A small protein with a surface crowded by charges poses an awkward chemical problem. Its polar groups are already well served by water, so a binder must compensate for those it buries while finding enough nonpolar surface to rest against. The target here is such a protein, a bacterial cold-shock protein, and the binder is an antibody Fv. None of the antibodies described was made or assayed, and all structures and binding effects are computed.

Target sequence: MITGTVKFFNADKGYGFITPESGGGDAFVHISAVERAGMSTLNKDQRVSYEMETDRRGKTSAVNLQAA

Starting Fv: VH: QVQLQQSGPRLVRPSQTLSLTCAISGDSIDDGDLSWSWIRQSPSRGLEWLGRTLSFSPSLNDYAVSVKSRITVNPDTSRNQFTLQLNSVTPEDTALYYCARGTFSESKRRFAYWGQGTLVTVSS VL: QSALTQPASVSGSPGQSITISCTGTSSDVGKDDVVTWYQQHPDKAPKVLLYYVSKRASGVSSRFSGSKSGNTASLTISGLQAEDQADYHCSSFVPGVGYVFGGGTKLTVL

Predicted structure:
């Protein structure tokens, strides 16, 4: 599990980004990952833990979100 | 122009697996704004959402609690289609099955496009 | 999450207005404005009438309107016409659970 802070999230567009605490590039997060975690949205500066997954197109995204 | 075309058997025996296919034209199954669902309808339960796939990320598939132990929704990006597999069926699974397209953008949470429906009977 | 509650049937005469209710909880109808209404004629797939509580889908008459108060959404059909005779379904979305539907309402136009 990686810990990061929500940079922004736009529920109407269905995505956002998380800045990892350990450094490196921001993590893309799709609204479906947020909904699977039982949330409707994420808030700027919210602290979360997550895993990174590479999809079929070679793009990586945050999955398995939890409150940190 | 968007069209969802269903295929699959209409009779399935108890304890077997119900398998249906939904072929998509006019859209790409890999579109990140779209989700692809199975919904069924019966007189006793009305409309019931079963599950969805986001074909680009299988870990984001989502299933209704009532069926999650028995259901898989699989995308097939090479044929621009997705399937329903519902294991261990009983007569309670007899229903009219629909595939449907959803979106995640501002007009989200609605199913604007539906397949023609497949009536599946589960009977000995 | 639990099914949404709709009346099993409603009826009205041509030219009248009718209202169909859809009652849920603070976790679905009462949480967000994600409420969709579908019209379904016999042997047809459901068709979106309203989404986001009150927004009409393309091509849907202004006779169809929607509102929400607390945990209850309402579909109002004004100037009732014979072709409005159909089943009407409400739905919502619950994060972590998925889409939930009402039991459906059969509208009879007398």
């Amino acid at each position: 599990m990686i810990t990061g802070t929500v940079k922004f999230f736009n529920a109407d567009k269905g995505y956002g980004f998380i800045t990892p605490e350990s450094g490196g590039g921001d993590a893309f997060v799709h609204i479906s990952a947020v909904e699977r975690a039982g949330m409707s949205t994420l808030n700027k500066d919210q602290r979360v833990s997550y895993e990174m997954e590479t999809d079929r197109r070679g793009k990586t995204s945050a999955v398995n979100l939890q409150a940190a | 122009q968007v069209q969802l075309q269903q295929s699959g058997p209409r009779l399935v025996r108890p304890s077997q697996t119900l398998s249906l296919t939904c072929a998509i034209s006019g859209d790409s199954i890999d579109d990140g704004d779209l989700s692809w669902s199975w919904i069924r309808q019966s007189p006793s339960r009305g409309l019931e959402w079963l599950g969805r796939t986001l074909s680009f990320s299988p870990s984001l598939n989502d299933y209704a609690v009532s069926v999650k132990s028995r259901i898989t929704v699989n995308p097939d990006t090479s044929r621009n289609q997705f399937t329903l597999q519902l294991n261990s069926v009983t007569p309670e699974d007899t229903a009219l099955y629909y595939c449907a397209r959803g979106t995640f953008s501002e007009s989200k949470r609605r199913f604007a496009y539906w397949g023609q429906g497949t009536l599946v009977t589960v009977s000995s | 999450q639990s099914a949404l509650t709709q009346p099993a049937s409603v009826s009205g005469s041509p030219g009248q207005s009718i209202t169909i209710s859809c009652t849920g909880t603070s976790s679905d109808v009462g949480k967000d404005d994600v409420v969709t209404w579908y019209q379904q004629h016999p042997d047809k797939a459901p068709k979106v009438l309203l989404y986001y509580v009150s927004k009409r889908a393309s091509g849907v008459s202004s006779r169809f309107s929607g509102s929400k108060s607390g945990n209850t959404a309402s579909l109002t059909i004004s100037g009732l016409q014979a072709e409005d005779q159909a089943d009407y379904h409400c739905s919502s979305f619950v994060p972590g659970v998925g889409y939930v539907f009402g039991g459906g309402t059969k509208l009879t136009v007398l």

Binder residues are labelled HC (heavy chain) or LC (light chain) and numbered sequentially along each chain, not by an antibody scheme. Each variant is built from and compared with the reference, the best design so far, which is initially the starting Fv.

The first variant carries LC Tyr52Ile, and predicted binding is essentially unchanged. Neither the aromatic ring nor the branched aliphatic side chain makes a lasting contact with the target from this CDR-L2 position, so there is apparently little to gain or lose. The replacement is not kept.

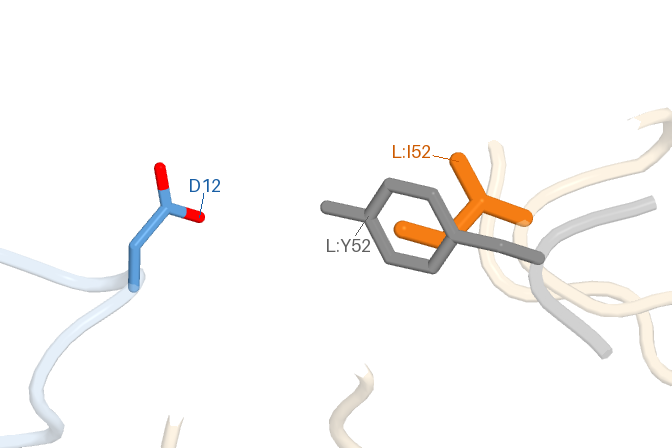
LC Tyr52Ile is shown with the old side chain in gray, the new one in orange and target Asp12 in blue. Dashes in these pictures mark polar contacts in a single prediction; the text goes by what most predictions agree on, which may be fewer bonds.

With HC Ser57Phe, predicted binding is weaker. The serine, in CDR-H2, hydrogen bonds to target Glu53, whereas the variant cannot be placed reliably on the target. Phenylalanine has no hydroxyl to offer, and its large, rigid ring may fit poorly beside this acidic patch. Serine stays.

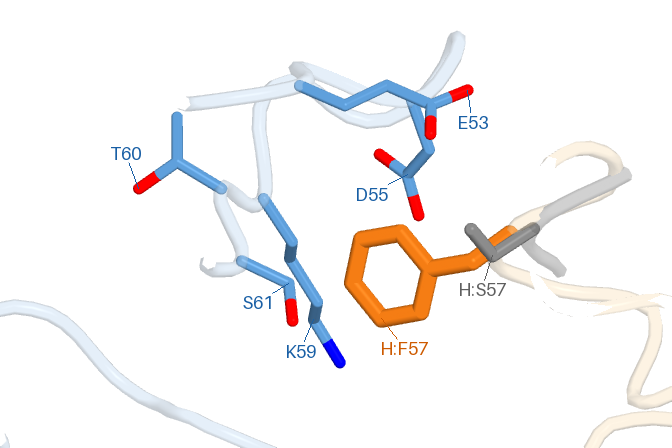
HC Ser57Phe is shown with target Glu53, Asp55, Lys59 and Ser61.

LC Gly96Asn is computed to be unfavorable. The backbone of this CDR-L3 glycine hydrogen bonds to the backbone of target Glu35, and with asparagine no dependable binding geometry emerges. Glycine permits close approaches and backbone angles that other residues find costly, which may be what this loop needs. The reference stands.

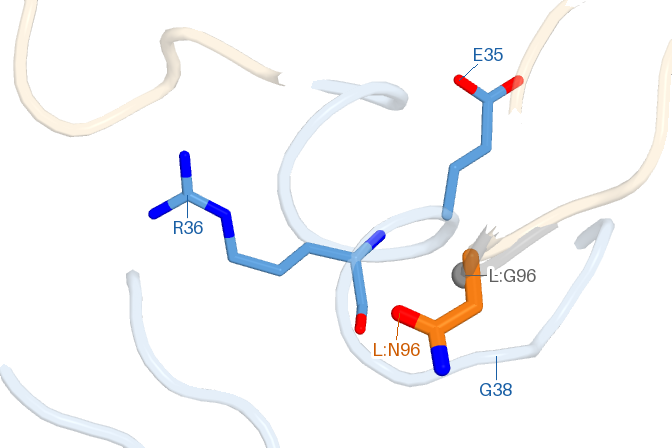
LC Gly96Asn is shown with target Glu35, Arg36 and Gly38.

Predicted binding is greatly reduced by HC Leu54Tyr. The leucine in CDR-H2 rests against target Ser32, in a helix, while the tyrosine variant has no well-defined bound arrangement. A plausible reading is that the space beside the helix is too tight for a phenol ring. The replacement is dropped.

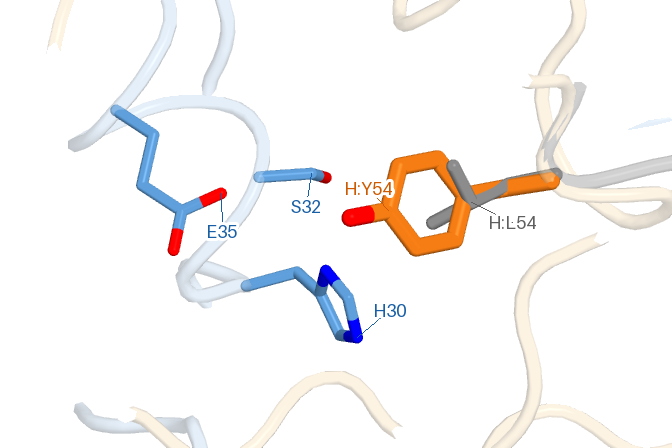
HC Leu54Tyr is shown with target His30, Ser32 and Glu35.

The next variant combines HC Lys108Gly, HC Arg109Ser and LC Phe93Tyr, and its predicted binding is weaker. In the reference, HC Lys108 only grazes target Ile31, but the other positions converge on target Glu35: HC Arg109 forms a salt bridge with it and LC Phe93 lies against it. The variant's placement is uncertain. Removing positive charge near the glutamate is a reasonable suspect, though the replacements cannot be judged separately. None is kept.

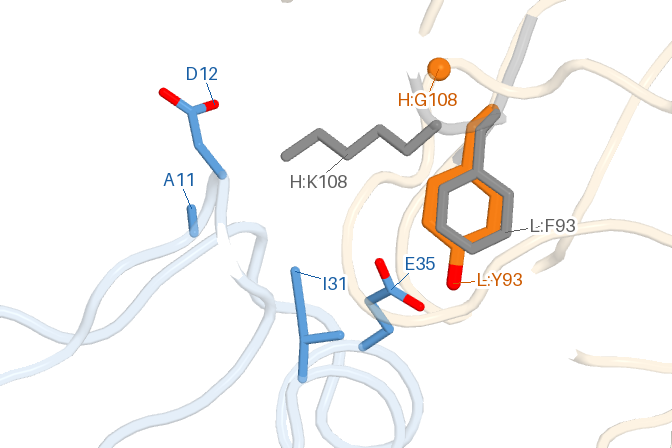
LC Phe93Tyr and HC Lys108Gly are laid onto the reference pose, with target Ala11, Asp12, Ile31 and Glu35.

With LC Asp32Tyr, predicted binding is much stronger. The aspartate in CDR-L1 hardly reaches target Ser40, while the tyrosine settles against that loop residue. Elsewhere, HC Ser107 gains a hydrogen bond to target Asp12, and HC Asp62 loses its salt bridge to target Arg36. The ring probably helps by supplying a broad contact surface in place of a carboxylate that is costly to strip of water. This variant becomes the reference.

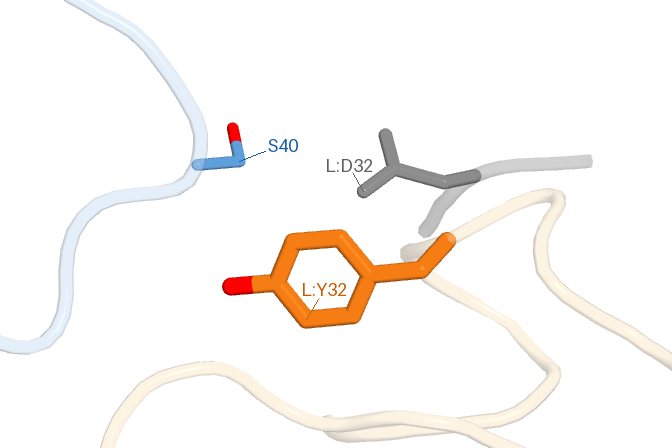
LC Asp32Tyr is shown with target Ser40.

Together, HC Phe104Pro, LC Tyr32Asn and LC Tyr99Ile are computed to be highly unfavorable. In the reference, HC Phe104 in CDR-H3 covers target His30, Ile31 and Ser32, LC Tyr32 meets target Ser40, and LC Tyr99 has no persistent contact. The variant yields no trustworthy complex. Lost aromatic packing could explain this, as could a loop distorted by proline, but no single replacement can be blamed. All are discarded.

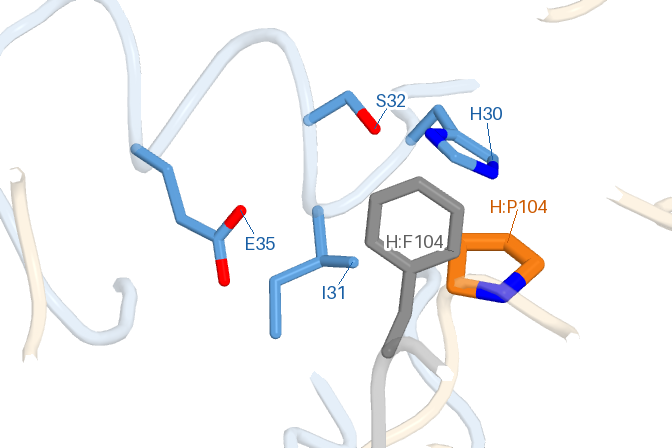
HC Phe104Pro is shown with target His30, Ile31, Ser32 and Glu35.

HC Gly32Asp leaves predicted binding about the same. This CDR-H1 position keeps its backbone hydrogen bond to target His30, and the new carboxylate forms salt bridges with target Arg57 and Lys59. Meanwhile, HC Phe56 trades contact with target Asp55 for His30, HC Leu54 leaves that histidine, and HC Ser59 loses its backbone hydrogen bond to target Arg36. These shifts, along with the cost of desolvating the charges, may cancel the gain. The reference does not change.

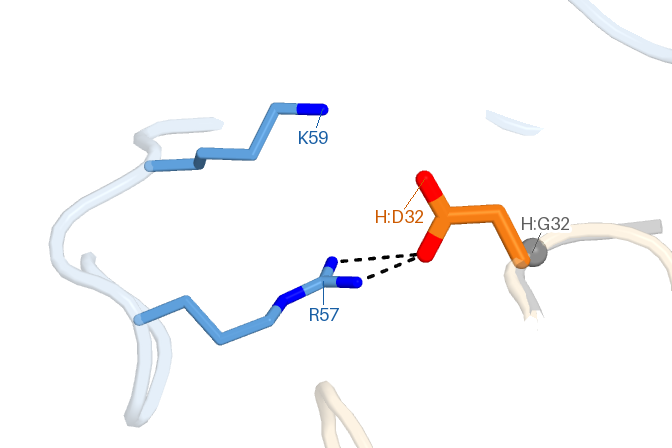
HC Gly32Asp is shown with target Arg57 and Lys59.

At the same position, HC Gly32His reduces predicted binding. The backbone hydrogen bond to target His30 survives, but the imidazole adds no contact. HC Phe56 takes over from HC Leu54 against target His30 and withdraws from target Asp55 and Arg57, while HC Asp62 regains its salt bridge to target Arg36. Histidine seems to disturb nearby packing without the compensation that aspartate offers, and it is not kept.

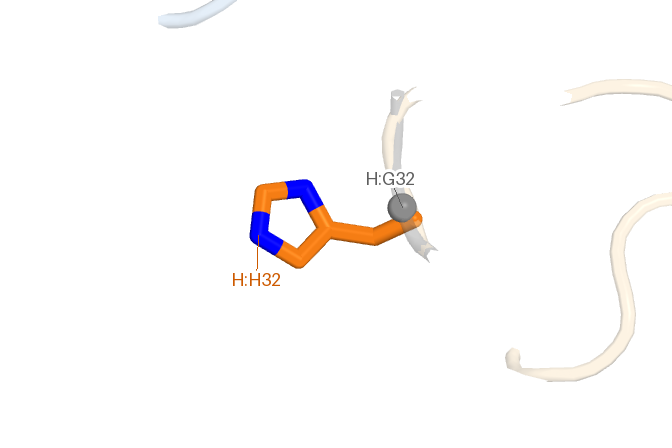
HC Gly32His is shown with no target residue close enough to be drawn.

When HC Asp31Asn, HC Gly32Asp and HC Glu106Gln are made together, predicted binding is improved. HC position 31 has no stable contact before or after, and HC Asp32 again pairs with target Arg57 and Lys59. In CDR-H3, HC Glu106 only brushes target Ala11 and Asp12. The glutamine instead nestles against target Ala11 and Ile31, forms a backbone-to-backbone hydrogen bond with that alanine, and hydrogen bonds to the backbone of target Ser40. HC Phe56 loses its backbone-to-backbone bond with target Arg56.

A neutral amide plausibly sits more easily than a carboxylate near the acidic target residues Asp12 and Glu35. Since HC Gly32Asp alone makes little difference, its companions appear to matter, but neither is tried alone. All three pass into the new reference.

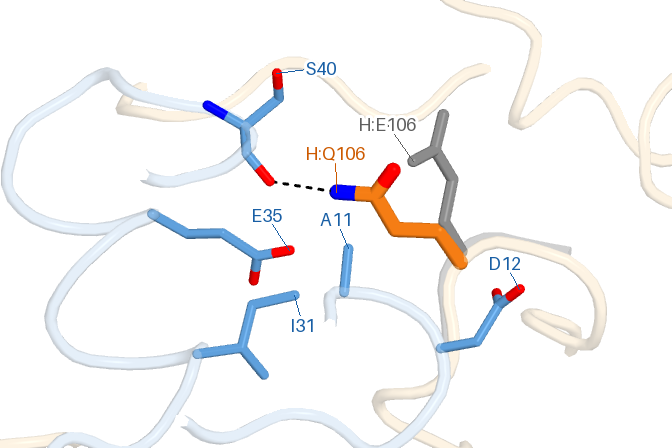
HC Glu106Gln is shown with target Ala11, Asp12, Ile31, Glu35 and Ser40.

HC Arg109Tyr makes predicted binding much weaker. The CDR-H3 arginine forms a salt bridge with target Glu35, which the tyrosine scarcely contacts. In the same loop, HC Ser105 loses its hold on target Asp12 and HC Gln106 its packing with target Ala11. New links from the HC Gln106 backbone to target Asp12 and from HC Asp62 to target Arg36 do not make up the difference. The arginine is retained, and this single replacement suggests that its charge matters.

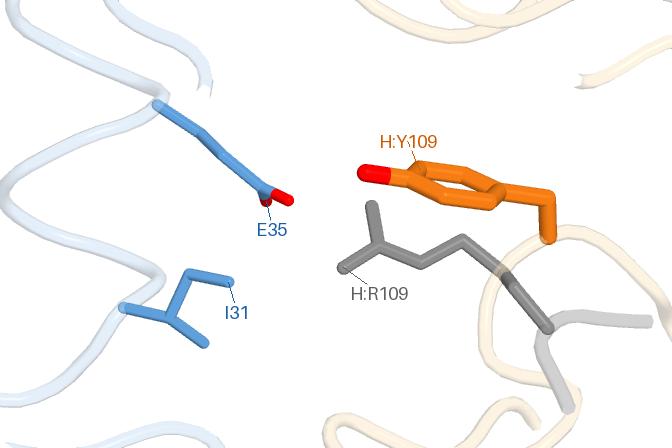
HC Arg109Tyr is shown with target Ile31 and Glu35.

For the combination of HC Arg52Glu, HC Asn61Pro and HC Ser107Met, predicted binding is sharply reduced. HC Arg52 in CDR-H2 also forms a salt bridge with target Glu35, and the glutamate replacing it finds no partner. HC Pro61 preserves the backbone hydrogen bond to target Arg36, while HC Met107 substitutes simple packing for the serine's hydrogen bonds to target Asp12. Some packing against target Ala11, Ser32 and Arg57 is also lost. Poorer partners for the target's carboxylates are a likely cause, although the effects are entangled. The variant is set aside.

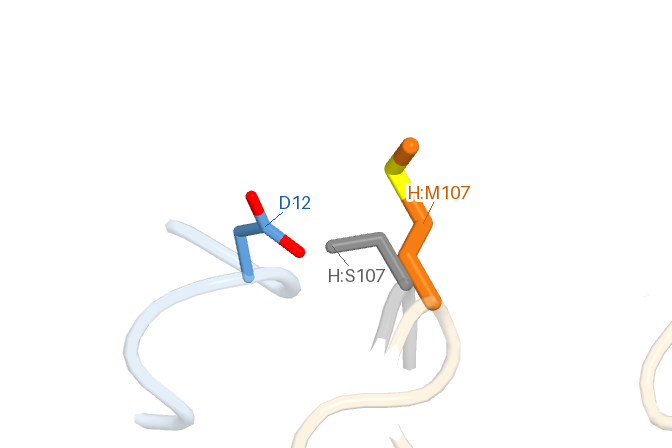
HC Ser107Met is shown with target Asp12.

A variant with HC Ser57Leu, HC Arg110Tyr and HC Phe111Leu shows no clear change in predicted binding. HC Leu57 lies along target Glu53 and Asp55 instead of hydrogen bonding to the glutamate, and the two CDR-H3 positions make no consistent contact in either form. Salt bridges from HC Asp32 to target Lys59 and from HC Arg52 to target Glu35 disappear, as does the contact of HC Leu54 with target Ser32. The contacts do not readily explain why these losses cost so little. The reference is retained.

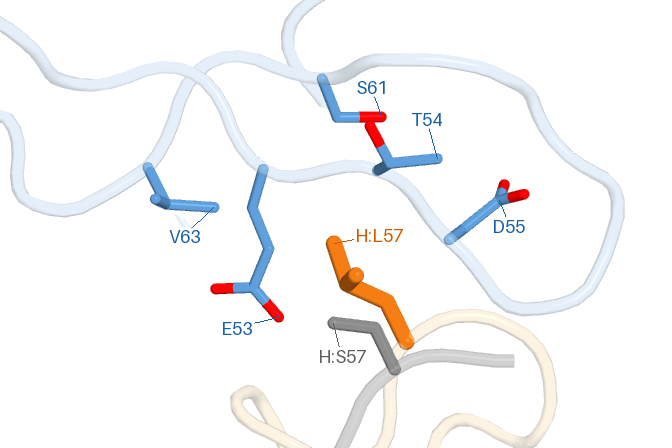
HC Ser57Leu is shown with target Glu53, Asp55, Ser61 and Val63.

LC Pro95Leu is computed to be unfavorable. Both residues, in CDR-L3, sit against target Glu35, Gly38, Met39 and Ser40, so the differences lie elsewhere. HC Arg52 loses its salt bridge to target Glu35, and packing is lost at target Ser32 and Asp12, although HC Asp62 and HC Gln106 gain polar contacts. Proline's rigidity may help set how the whole Fv meets the target. It stays in place.

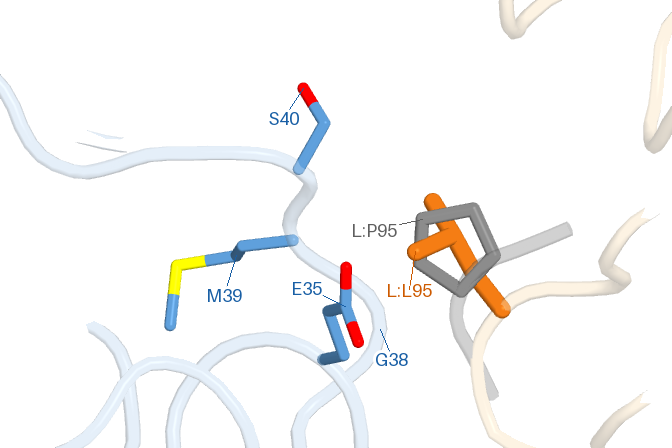
LC Pro95Leu is shown with target Glu35, Gly38, Met39 and Ser40.

With HC Leu54Pro, predicted binding is stronger. Leucine presses against target His30 and Ser32, whereas proline only skims them, so added contact cannot explain the result. The compact ring may relieve crowding or stiffen CDR-H2 in a suitable shape, and either idea is compatible with the poor showing of tyrosine here. This variant becomes the reference.

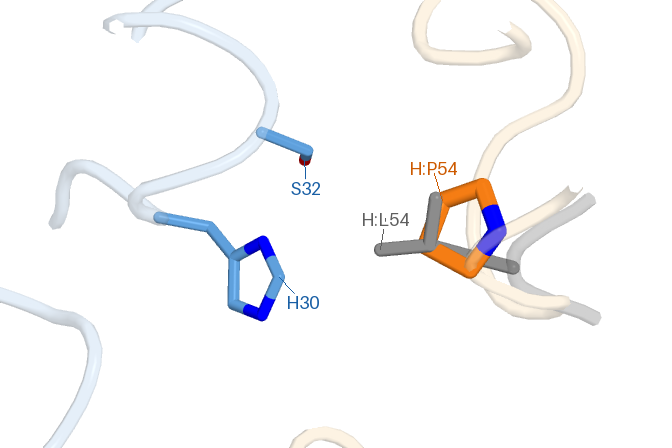
HC Leu54Pro is shown with target His30 and Ser32.

Combining HC Ser35Tyr, HC Ser57Arg and LC Val94Ile weakens predicted binding. Only HC position 57 engages the target directly. Where serine hydrogen bonds to target Glu53, arginine forms salt bridges with target Glu53 and Asp55, bonds to the target backbone at Glu53 and Lys59, and leans on target Asp55 and Ser61. However, HC Asp30 and HC Phe56 let go of target Arg57, and HC Ser59 loses its backbone bond to target Arg36. The long side chain may gain its contacts at its neighbors' expense, though the other replacements could act indirectly. None is carried forward.

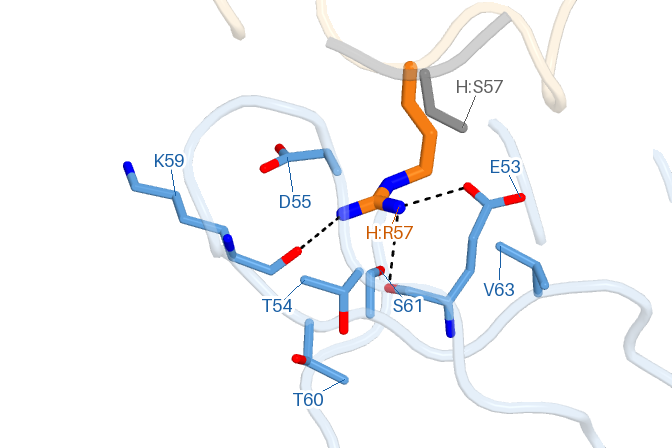
HC Ser57Arg is shown with target Glu53, Asp55, Lys59 and Ser61.

After HC Asp33Gln, predicted binding is effectively unchanged. The CDR-H1 aspartate lies just within reach of target Lys13, and glutamine hydrogen bonds to that residue's backbone. The new bond may be worth little more than the bonds to water it displaces. Aspartate is retained.

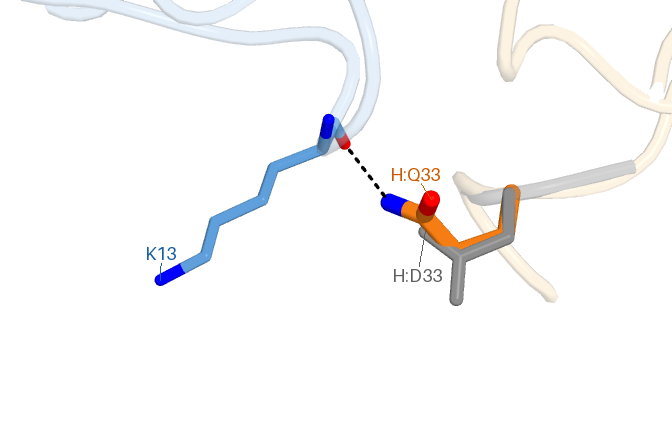
HC Asp33Gln is shown with target Lys13.

The best design overall carries LC Asp32Tyr, HC Asp31Asn, HC Gly32Asp, HC Glu106Gln and HC Leu54Pro. Its predicted binding is much stronger than that of the starting Fv, and its interface is modelled with confidence.

Final Fv: VH: QVQLQQSGPRLVRPSQTLSLTCAISGDSIDNDDLSWSWIRQSPSRGLEWLGRTPSFSPSLNDYAVSVKSRITVNPDTSRNQFTLQLNSVTPEDTALYYCARGTFSQSKRRFAYWGQGTLVTVSS VL: QSALTQPASVSGSPGQSITISCTGTSSDVGKYDVVTWYQQHPDKAPKVLLYYVSKRASGVSSRFSGSKSGNTASLTISGLQAEDQADYHCSSFVPGVGYVFGGGTKLTVL

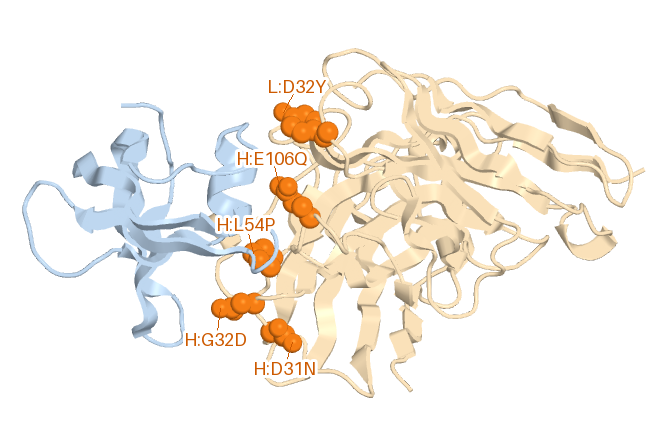
The final complex is shown with the target in pale blue, the binder in pale orange and the side chains that differ from the start as orange spheres.

For this target, the predictions favor a binder that surrounds the helical Glu35, with positive charge from HC Arg52 and HC Arg109, packing from LC Phe93 and a rigid LC Pro95, and a backbone hydrogen bond from LC Gly96. Aromatic rings suit the flanking surfaces, with HC Phe104 over target His30 to Ser32 and LC Tyr32 against target Ser40, the latter being the clearest single gain.

Around this core, the favored design offers neutral polar side chains, HC Ser105, HC Gln106 and HC Ser107, to the target loop at Ala11 and Asp12. Acidic HC Asp30 and HC Asp32 face the basic patch at target Arg56 and Arg57, and the small hydroxyl side chains of HC Ser57 and HC Ser59 meet target Glu53. A compact proline is preferred at HC position 54.

The predictions argue against aromatic bulk at HC positions 54 and 57, histidine at HC position 32, loss of the positive charge at HC position 109, and disturbance of the proline and glycine in CDR-L3. They also caution against adding salt bridges or hydrogen bonds for their own sake, especially where neighboring contacts are lost in exchange.